# Antibody recognition of exposed strands on a cupin barrel

An exposed protein strand poses a mixed chemical problem: a binder must satisfy backbone hydrogen-bonding groups, cover hydrophobic side chains and accommodate nearby charges. Here an antibody Fv meets such a surface on the Cupin 2 conserved barrel domain-containing protein from Pseudomonadota. All structures and mutational effects come from computation, not from experiment.

Target sequence: MLGLSGVLLFGLGVGTGLAAKTYADSKNRVEKDRTDLSGAPGMEVIASLAEYKPGDSLDLHSHPGIEASYVVQGASLGFAGEAPIKLTTGSTLLALRDIKHGDFKIVGDTSLKLYTVHIVDKGKPLYEFGN

Starting Fv: VH: EVQLQESGAELMKPGASVKISCKATGYTITAYALEWIKQRPGHSLEWIGEILLRFNSKYYNEKVKGKVTFTADASSNTAYMQLSSLTSEDSAVYYCARDTTESSYWGQGTTLTVSS VL: DIELTQSPATLSVTPGDSVSLSCRASQSISNDLHWYQQKSHESPRLLIKYANELISGIPSRFSGSGSGTDFTLSINSVETEDFGVYFCQQSEDIERTFGGGTKLDIK

Modelled complex:
């Protein structure tokens, strides 16, 4: 949630500054911009930068909309019971509405860095963790 | 053991389209990047691009953008590359490969000949 | 595109010779350089990954070195089975590229 000079919100905020008990679904993500999706009432566009350092993980989750990402800096991703997978710089990623993804840990010595755009329903948590 | 089996040789006319298949055994094809590589006779290897369905990721080399389309079918464990608007410059051996930088498994190659 | 320049284009040797093959990148690619061998009418085979990591099952007479822009594949005591073409490949970013190859001929 957020404030006023470009600060965000998620559906709880009204009135004054509304205590910016801001929706923070991932410690690895820094929101850069947010705006309503013109022509689609109830949806919003959220642009963020994300960084996962060696040893960081992201639990299995989904979003109430689409996430499109560009891999600014690639890294190796570990999945339980599997060989690591290299996600290469310059890759593009697309997570569809309500499809679970994530469940990885960064292995090796390089951070994963992403630019992400979420096009999602307003007023819902950005991340819905769990199976 | 991991194996990649490609479809057989193709003889095509200019202007046609062709679809080359790559069937995986020994692993789930959607879990690792599947790459496509072109080799014209007497030339080096040319990376065409990759598909990694775990992340809904497809990447095409800029030089082939608009000429190739990647798909994969999880139920048959098979990846496909379609080439359109064929010219003689498309005559080559085409390889599919899993993860060319780590464990590296290659198909046997599919020879495509485009002649008038 | 990151260009990889291999030299020499052809190298003729007698079995038992030791040789070095060069790969130079047009910009720094850190250690994201891999070496392949291709014998006539066969698919490429990965020998070395990340500049110096020998792939399981590849003979120890093969080794790799270098980082940044200059890389070397070394073969100690070449055997007759080693002839073929050797390619370097970079994976610094998603658009992988290969070098032009070095043909290793047995005298």
């Amino acid at each position: 949630m957020l404030g006023l000079s470009g600060v965000l919100l998620f559906g709880l905020g009204v009135g004054t500054g509304l205590a910016a008990k801001t929706y923070a679904d991932s410690k690895n993500r820094v929101e850069k911009d947010r705006t309503d999706l013109s022509g689609a009432p109830g949806m919003e566009v959220i642009a963020s930068l994300a960084e996962y350092k060696p040893g960081d993980s992201l639990d299995l989750h989904s979003h109430p909309g689409i996430e499109a990402s560009y891999v600014v800096q690639g890294a190796s991703l570990g999945f339980a019971g599997e060989a690591p997978i290299k996600l290469t710089t310059g890759s593009t990623l697309l997570a569809l509405r309500d499809i679970k993804h994530g469940d990885f840990k960064i292995v090796g010595d390089t951070s994963l860095k992403l630019y992400t755009v979420h096009i999602v329903d307003k007023g819902k948590p950005l991340y819905e963790f769990g199976n | 053991e991991v194996q990649l089996q490609e479809s057989g040789a193709e003889l095509m006319k200019p202007g046609a389209s062709v679809k080359i298949s790559c069937k995986a055994t020994g692993y789930t094809i959607t879990a690792y990047a599947l790459e496509w590589i072109k080799q014209r006779p007497g030339h080096s290897l040319e990376w065409i691009g990759e598909i990694l369905l775990r992340f809904n990721s497809k990447y095409y080399n800029e030089k082939v953008k608009g000429k190739v389309t990647f798909t994969a079918d999880a139920s048959s464990n098979t990846a496909y590359m379609q080439l359109s608007s064929l010219t003689s410059e498309d005559s080559a051996v085409y390889y599919c490969a899993r993860d060319t930088t780590e464990s590296s498994y290659w198909g046997q190659g599919t020879t495509l000949t485009v002649s008038s | 595109d990151i260009e990889l320049t291999q030299s020499p284009a052809t190298l003729s040797v007698t079995p038992g010779d030791s040789v070095s093959l060069s790969c130079r990148a047009s910009q720094s690619i850190s250690n994201d350089l891999h070496w392949y061998q291709q014998k006539s009418h066969e698919s490429p085979r990965l020998l070395i990954k990340y500049a110096n990591e020998l792939i399981s099952g590849i003979p120890s007479r093969f080794s790799g070195s270098g980082s940044g822009t200059d890389f070397t594949l070394s073969i100690n005591s070449v055997e007759t089975e080693d002839f073929g073409v050797y390619f370097c490949q970079q994976s610094e970013d998603i658009e992988r590229t290969f070098g032009g190859g070095t043909k290793l001929d047995i005298k």

Antibody residues are marked HC (heavy chain) or LC (light chain) and numbered sequentially along each chain; unmarked residues belong to the target. Each mutant is built from and compared with the parent sequence, the best design so far. Mutations carry forward only where stated.

## HC CDR1, HC CDR2 and the LC loops

Mutant 1 has lysine in place of HC Tyr32, serine in place of HC Phe55, lysine in place of LC Ser91 and leucine in place of LC Ile94. HC Tyr32 rests on Ala83 and Ile85, and HC Phe55 on Leu77, Phe79, Leu87 and Leu93. Computed binding goes down sharply, and no reliable pose emerges. Lost aromatic packing is one plausible cause.

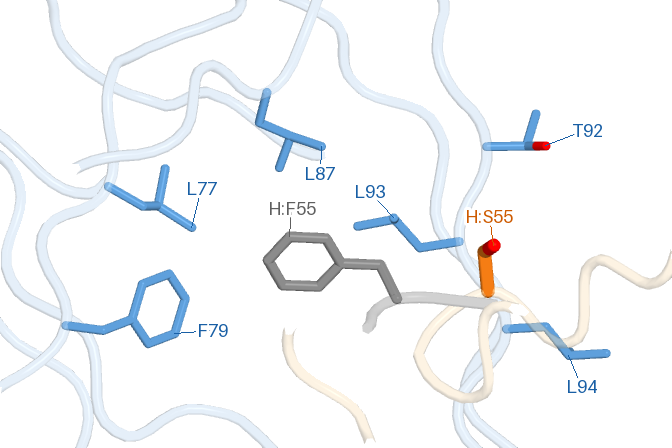
Serine (orange) in place of HC Phe55 (gray), with target Leu77, Phe79, Leu87 and Leu93 (blue). Dashes in these pictures mark polar contacts in a single prediction; the text counts only contacts that most of the models share.

Mutant 2 places methionine at HC Tyr32, aspartate at both HC Ser57 and LC Glu92, and leucine at LC Ile94. HC Ser57 hydrogen-bonds to the Thr92 backbone, while LC Ile94 lies against Thr88 and Gly90. The set is predicted to be severely damaging. Without a dependable model of the complex, no single mutation can be blamed.

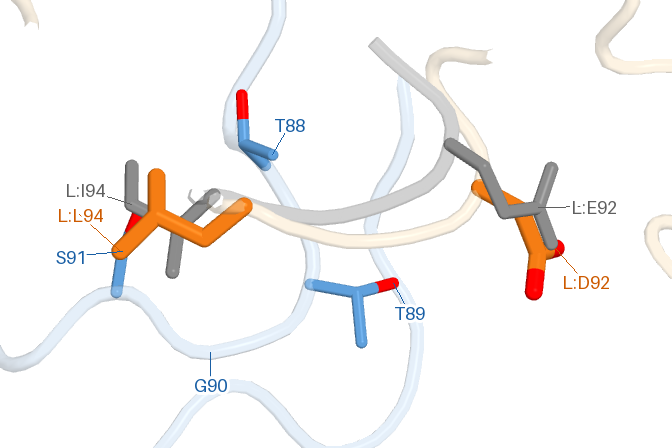
Leucine in place of LC Ile94 and aspartate in place of LC Glu92, beside target Thr88 to Ser91.

Mutant 3 has aspartate in place of HC Glu50, which makes no persistent target contact. It is predicted to destabilize the complex greatly, leaving the pose uncertain. Contacts do not explain this; the longer side chain may support the antibody's own loops.

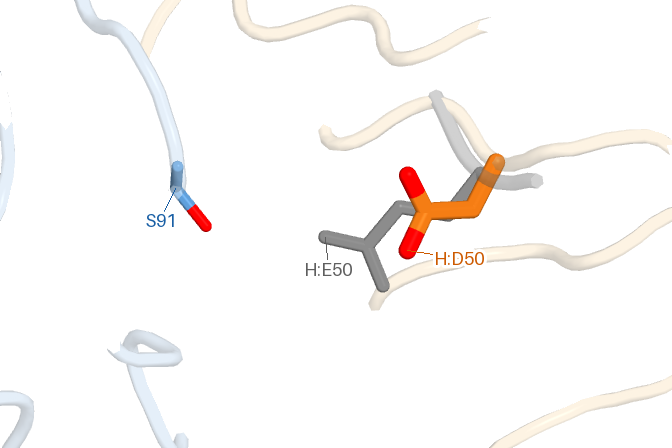
Aspartate in place of HC Glu50, near target Ser91.

Mutant 4 introduces phenylalanine at HC Ala31, tryptophan at HC Tyr32, glutamine at LC Glu92 and histidine at LC Ile94. The original HC pair borders Ile85, and the LC pair Thr89. The combination is predicted to be highly damaging and yields no settled pose. Three enlarged side chains could crowd the interface.

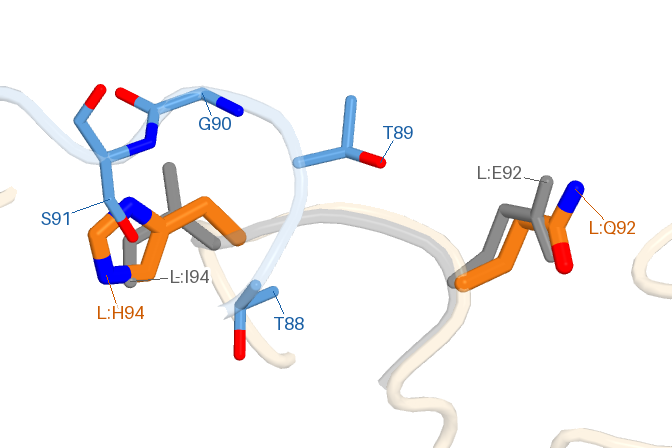
Histidine in place of LC Ile94 and glutamine in place of LC Glu92, overlaid on the parent pose beside target Thr88 to Ser91.

Mutant 5 has tyrosine in place of HC Phe55, along with arginine at LC Glu92, isoleucine at LC Asp93 and leucine at LC Ile94. The phenylalanine occupies the hydrophobic patch around Leu77, and the LC residues flank Thr89. Computed binding goes down steeply, with no trustworthy pose. Burying a hydroxyl among leucines may be costly, although the LC charge changes could also matter.

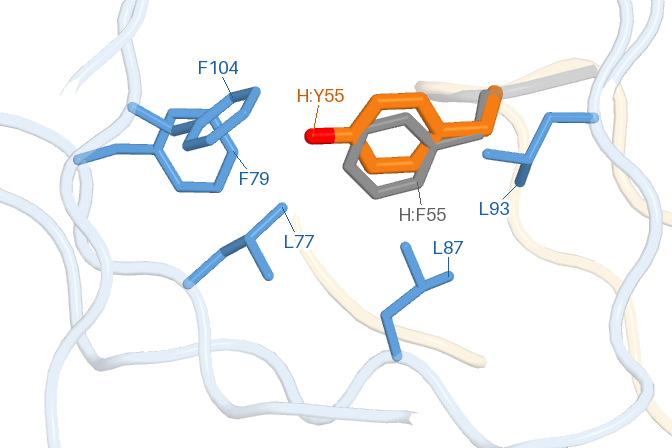
Tyrosine in place of HC Phe55, with target Leu77, Phe79, Leu87, Leu93 and Phe104.

Mutant 6 has phenylalanine in place of HC Arg54, which lies along Phe79 and Ile85 and forms a salt bridge with Glu82. This is predicted to destabilize the complex severely, and the antibody cannot be placed reliably. A rigid ring cannot replace the salt bridge and may fit poorly where a flexible chain lay.

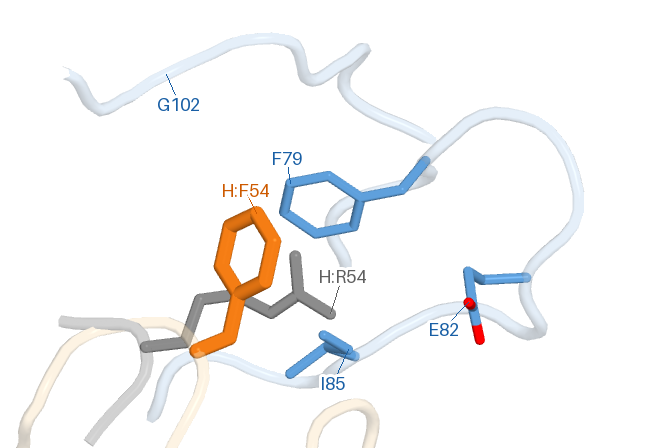
Phenylalanine in place of HC Arg54, near target Phe79, Glu82 and Ile85.

Mutant 7 carries tryptophan in place of both HC Ala31 and HC Ser57, glutamate in place of LC Asp32 and threonine in place of LC Asp93. The original residues respectively graze Ile85, hydrogen-bond to Thr92, pair with Lys86 and contact Thr89. The mutant is predicted to be very damaging. Its pose is unresolved, but tryptophan may be too bulky beside the Thr92 backbone.

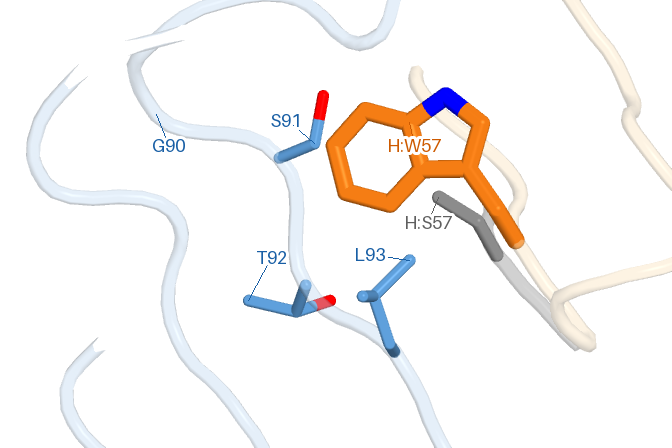
Tryptophan in place of HC Ser57, beside target Gly90 to Leu93.

Mutant 8 has isoleucine in place of both HC Arg54 and HC Lys58, lysine in place of LC Ile94 and leucine in place of LC Arg96. HC Arg54 pairs with Glu82 and LC Ile94 covers Thr88, whereas the other two only brush the target. Computed binding goes down markedly, without a credible pose. The lost salt bridge and the charge introduced near Thr88 are both possible causes.

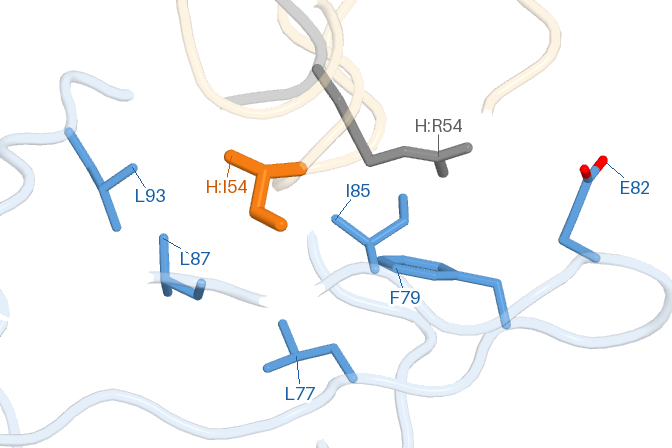
Isoleucine in place of HC Arg54, with target Phe79, Glu82 and Ile85.

Mutant 9 has only isoleucine in place of HC Lys58, which lightly touches Thr92. The mutation is predicted to be advantageous and enters the parent sequence. Isoleucine makes no lasting target contact, so the benefit may be indirect, perhaps through its preference for strand conformations. The other mutations in mutant 8 apparently masked this effect.

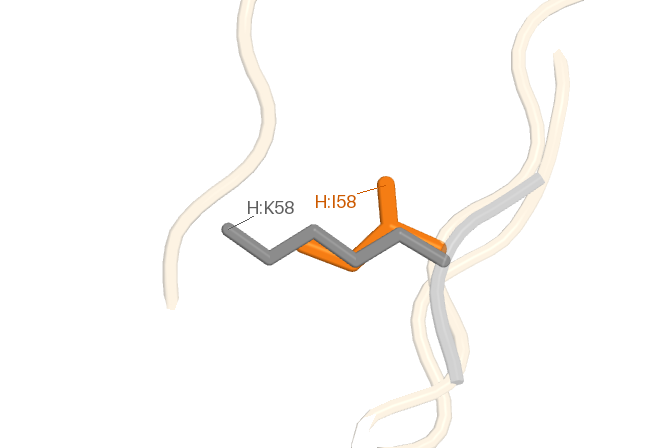
Isoleucine in place of HC Lys58, with no target residue close enough to show.

## Both CDR3 loops and the rim around Glu82

Mutant 10 has aspartate in place of HC Thr100, valine in place of HC Thr101, isoleucine in place of LC Asp93 and leucine in place of LC Ile94. Neither threonine engages the target steadily, while the LC pair covers Thr88 to Gly90. Computed binding goes up, and all four mutations carry forward.

HC Val101 forms a backbone hydrogen bond with Pro84 and packs against Pro84, Ile85 and Lys86, while HC Asp100 grazes Ala83 and Pro84. LC Ile93 retains the Thr89 contact, and LC Leu94 additionally reaches Ser91. Recruiting HC CDR3 plausibly helps, although no contribution is isolated.

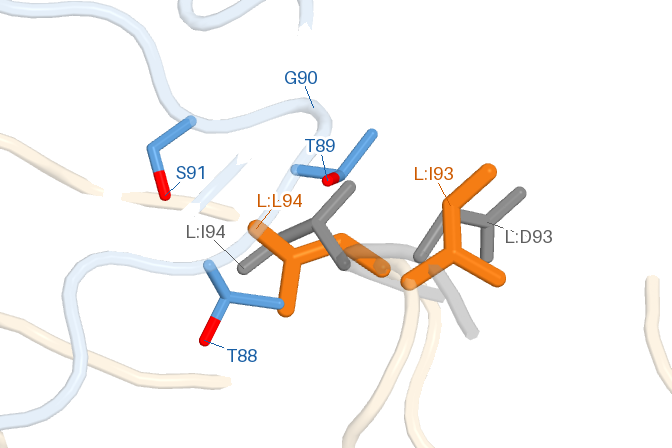
Leucine in place of LC Ile94 and isoleucine in place of LC Asp93, beside target Thr88 to Ser91.

Mutant 11 has phenylalanine in place of HC Ile29, leucine in place of HC Ala31, asparagine in place of HC Arg54 and proline in place of LC Glu95. The alanine skims Ile85 and the arginine engages Phe79 and Glu82; the others lack steady contacts. The set is predicted to stabilize the complex and joins the parent sequence.

HC Leu31 now covers Phe79 and Glu82, and HC Thr28 and HC Tyr32 both hydrogen-bond to Glu82. HC Asn54 only brushes Phe79, and HC Phe55 and HC Val101 lose some packing. HC CDR1 appears to take over the arginine's role, which could explain why losing the salt bridge is acceptable here, unlike in mutant 6.

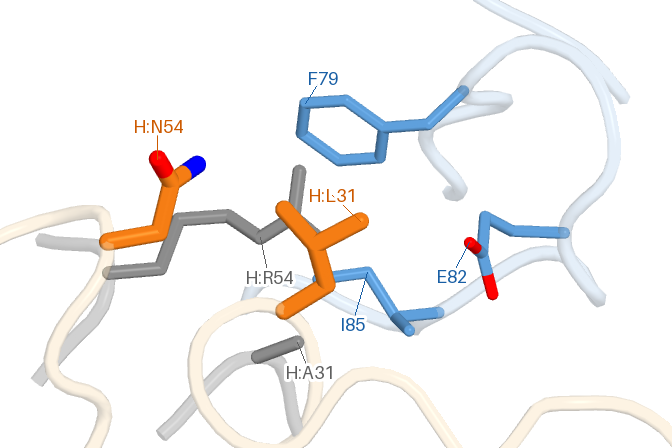
Leucine in place of HC Ala31 and asparagine in place of HC Arg54, with target Phe79, Glu82 and Ile85.

Mutant 12 places tyrosine at HC Glu102, glycine at LC Ser30, serine at LC Asn52 and leucine at LC Arg96. The glutamate grazes Ala83 and Pro84, and the arginine Lys86 and Thr88. The mutations are predicted to be tolerated, with no clear gain, and are not retained. HC Tyr102 packs against Pro84, but a salt bridge that the parent makes between LC Glu92 and Lys86 disappears, so the effects may cancel.

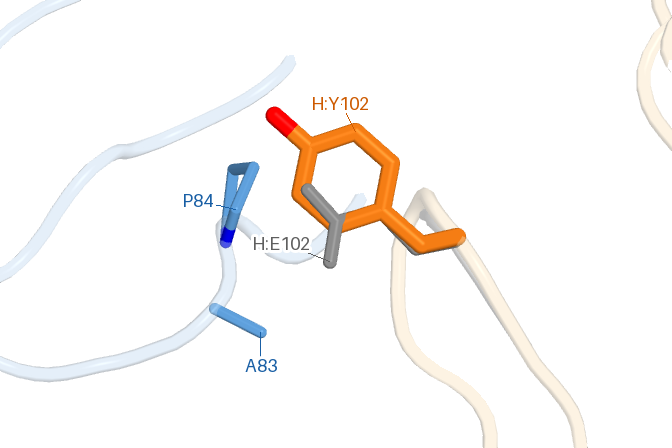
Tyrosine in place of HC Glu102, near target Ala83 and Pro84.

Mutant 13 has tryptophan in place of HC Tyr32, which contacts Ile85 and hydrogen-bonds to Glu82 and the Ala83 backbone. The mutation is predicted to be damaging. Tryptophan still covers Ala83 and Ile85 but makes neither hydrogen bond. HC Asp100 also loses its Ala83 packing, and HC Val101 its Pro84 hydrogen bond and Ile85 contact, suggesting that the larger ring displaces the neighbouring loop.

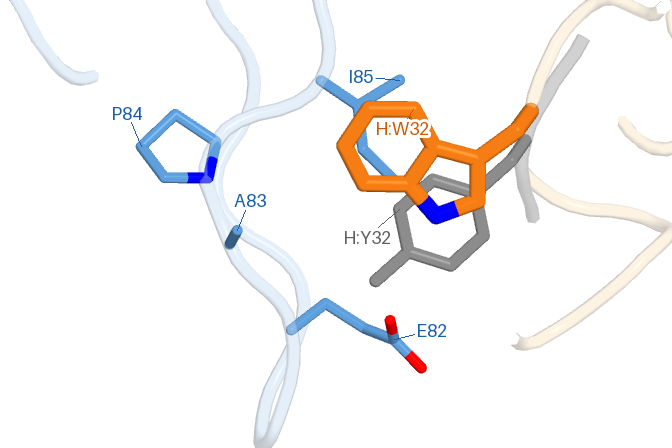
Tryptophan in place of HC Tyr32, beside target Glu82 to Ile85.

## LC CDR3 at the Thr88 to Ser91 segment

Mutant 14 has lysine in place of LC Leu94, which touches Thr88 and Ser91 and pairs its backbone with Thr89. Computed binding goes down sharply. Lysine keeps the Thr88 contact and hydrogen-bonds to Ser91, but the backbone pairing is lost. So are the contacts of LC Ile93 with Thr89, LC Glu92 with Lys86 and HC Phe55 with Phe79. Accommodating the charge probably shifts the loop.

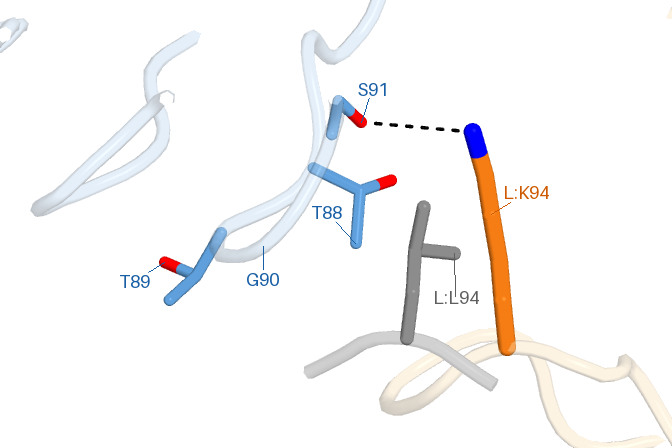
Lysine in place of LC Leu94, beside target Thr88 to Ser91.

Mutant 15 has tyrosine in place of both HC Ile58 and LC Ser91, arginine in place of LC Ile93 and glutamine in place of LC Leu94. The first two scarcely reach the target, while the latter two hold Thr89. Computed binding is essentially unchanged, and the parent sequence stays.

Both tyrosines remain peripheral, and LC Arg93 lies against Thr89. LC Gln94 preserves the backbone pairing and adds a hydrogen bond to Ser91, although LC Glu92 loses its salt bridge. Neutral glutamine seems easier to accommodate here than lysine.

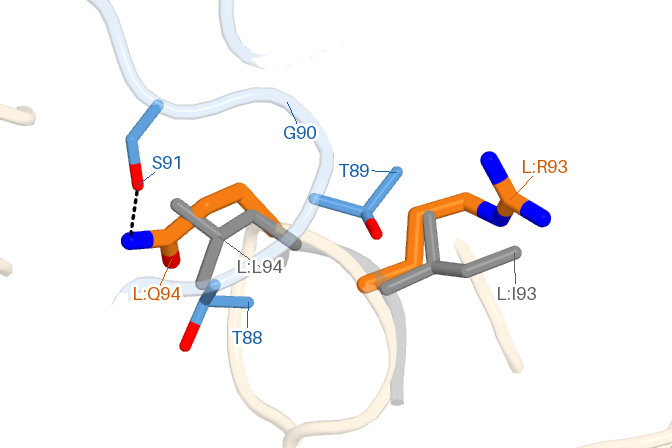
Glutamine in place of LC Leu94 and arginine in place of LC Ile93, beside target Thr88 to Ser91.

## HC CDR3 at the Ala83 to Lys86 segment

Mutant 16 places lysine at HC Asp100, aspartate at HC Val101, glycine at LC Asp32 and isoleucine at LC Arg96. The HC pair covers Ala83 to Ile85, LC Asp32 forms a salt bridge with Lys86, and LC Arg96 makes only glancing contact. The set is predicted to destabilize the complex. HC Asp101 hydrogen-bonds to the Lys86 backbone, but the other three new residues make no steady contact. One new bond probably cannot repay the lost packing and charge pairing.

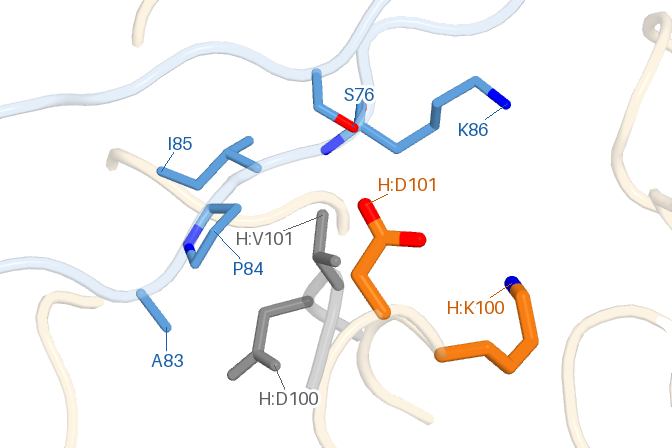
Aspartate in place of HC Val101 and lysine in place of HC Asp100, near target Ala83 to Lys86.

Mutant 17 has asparagine in place of HC Phe55, tryptophan in place of HC Val101, aspartate in place of HC Glu102 and leucine in place of LC Tyr50. The phenylalanine sits among Leu77, Phe79, Leu93 and Phe104, and the valine against Pro84 and Ile85; the others are marginal. The mutant is predicted to be severely damaging and has no reliable pose. Vacating the hydrophobic patch and crowding Pro84 are both plausible causes.

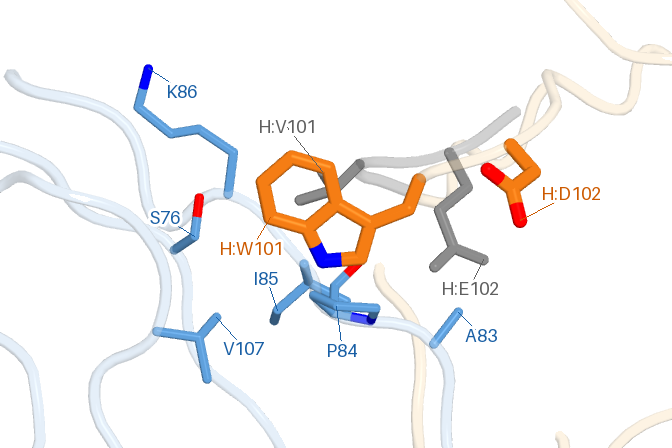
Tryptophan in place of HC Val101 and aspartate in place of HC Glu102, overlaid on the parent pose near target Ala83 to Lys86.

## The whole interface

The best design is mutant 11, which also carries the mutations of mutants 9 and 10. Its interface is modelled with confidence, and its computed binding is far above that of the starting Fv.

Final Fv: VH: EVQLQESGAELMKPGASVKISCKATGYTFTLYALEWIKQRPGHSLEWIGEILLNFNSIYYNEKVKGKVTFTADASSNTAYMQLSSLTSEDSAVYYCARDDVESSYWGQGTTLTVSS VL: DIELTQSPATLSVTPGDSVSLSCRASQSISNDLHWYQQKSHESPRLLIKYANELISGIPSRFSGSGSGTDFTLSINSVETEDFGVYFCQQSEILPRTFGGGTKLDIK

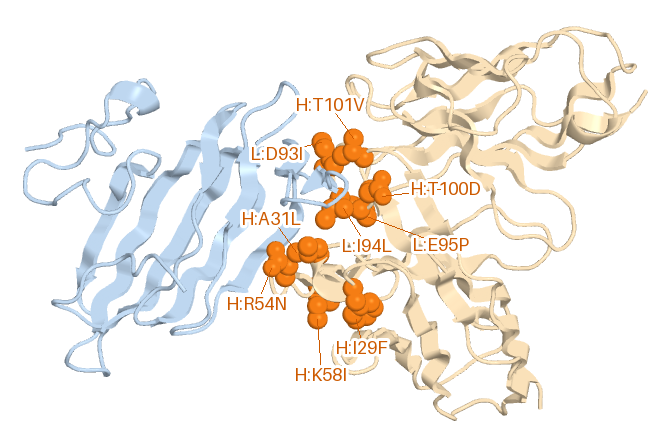
The final complex, with the target pale blue, the antibody pale orange and side chains that differ from the start as orange spheres.

The predictions favor a binder that hydrogen-bonds to the target backbone at several points: HC Phe55 and HC Asn56 to Leu94, HC Ser57 to Thr92, HC Val101 to Pro84 and LC Leu94 to Thr89. Around these bonds, they favor phenylalanine at HC 55 for the hydrophobic patch, moderate aliphatic side chains at HC 31 and HC 101, and an uncharged residue such as leucine or glutamine at LC 94. Target Glu82 is served by the hydroxyl-bearing HC Thr28 and HC Tyr32, and target Lys86 by the acidic LC Asp32 and LC Glu92. Several of these preferences rest on grouped mutations.

Single mutations argue against tryptophan at HC 32, aspartate at HC 50, phenylalanine at HC 54 and lysine at LC 94, while grouped ones caution against polar side chains at HC 55. Positions without steady target contact also matter, with the predictions favoring glutamate at HC 50 and isoleucine over lysine at HC 58.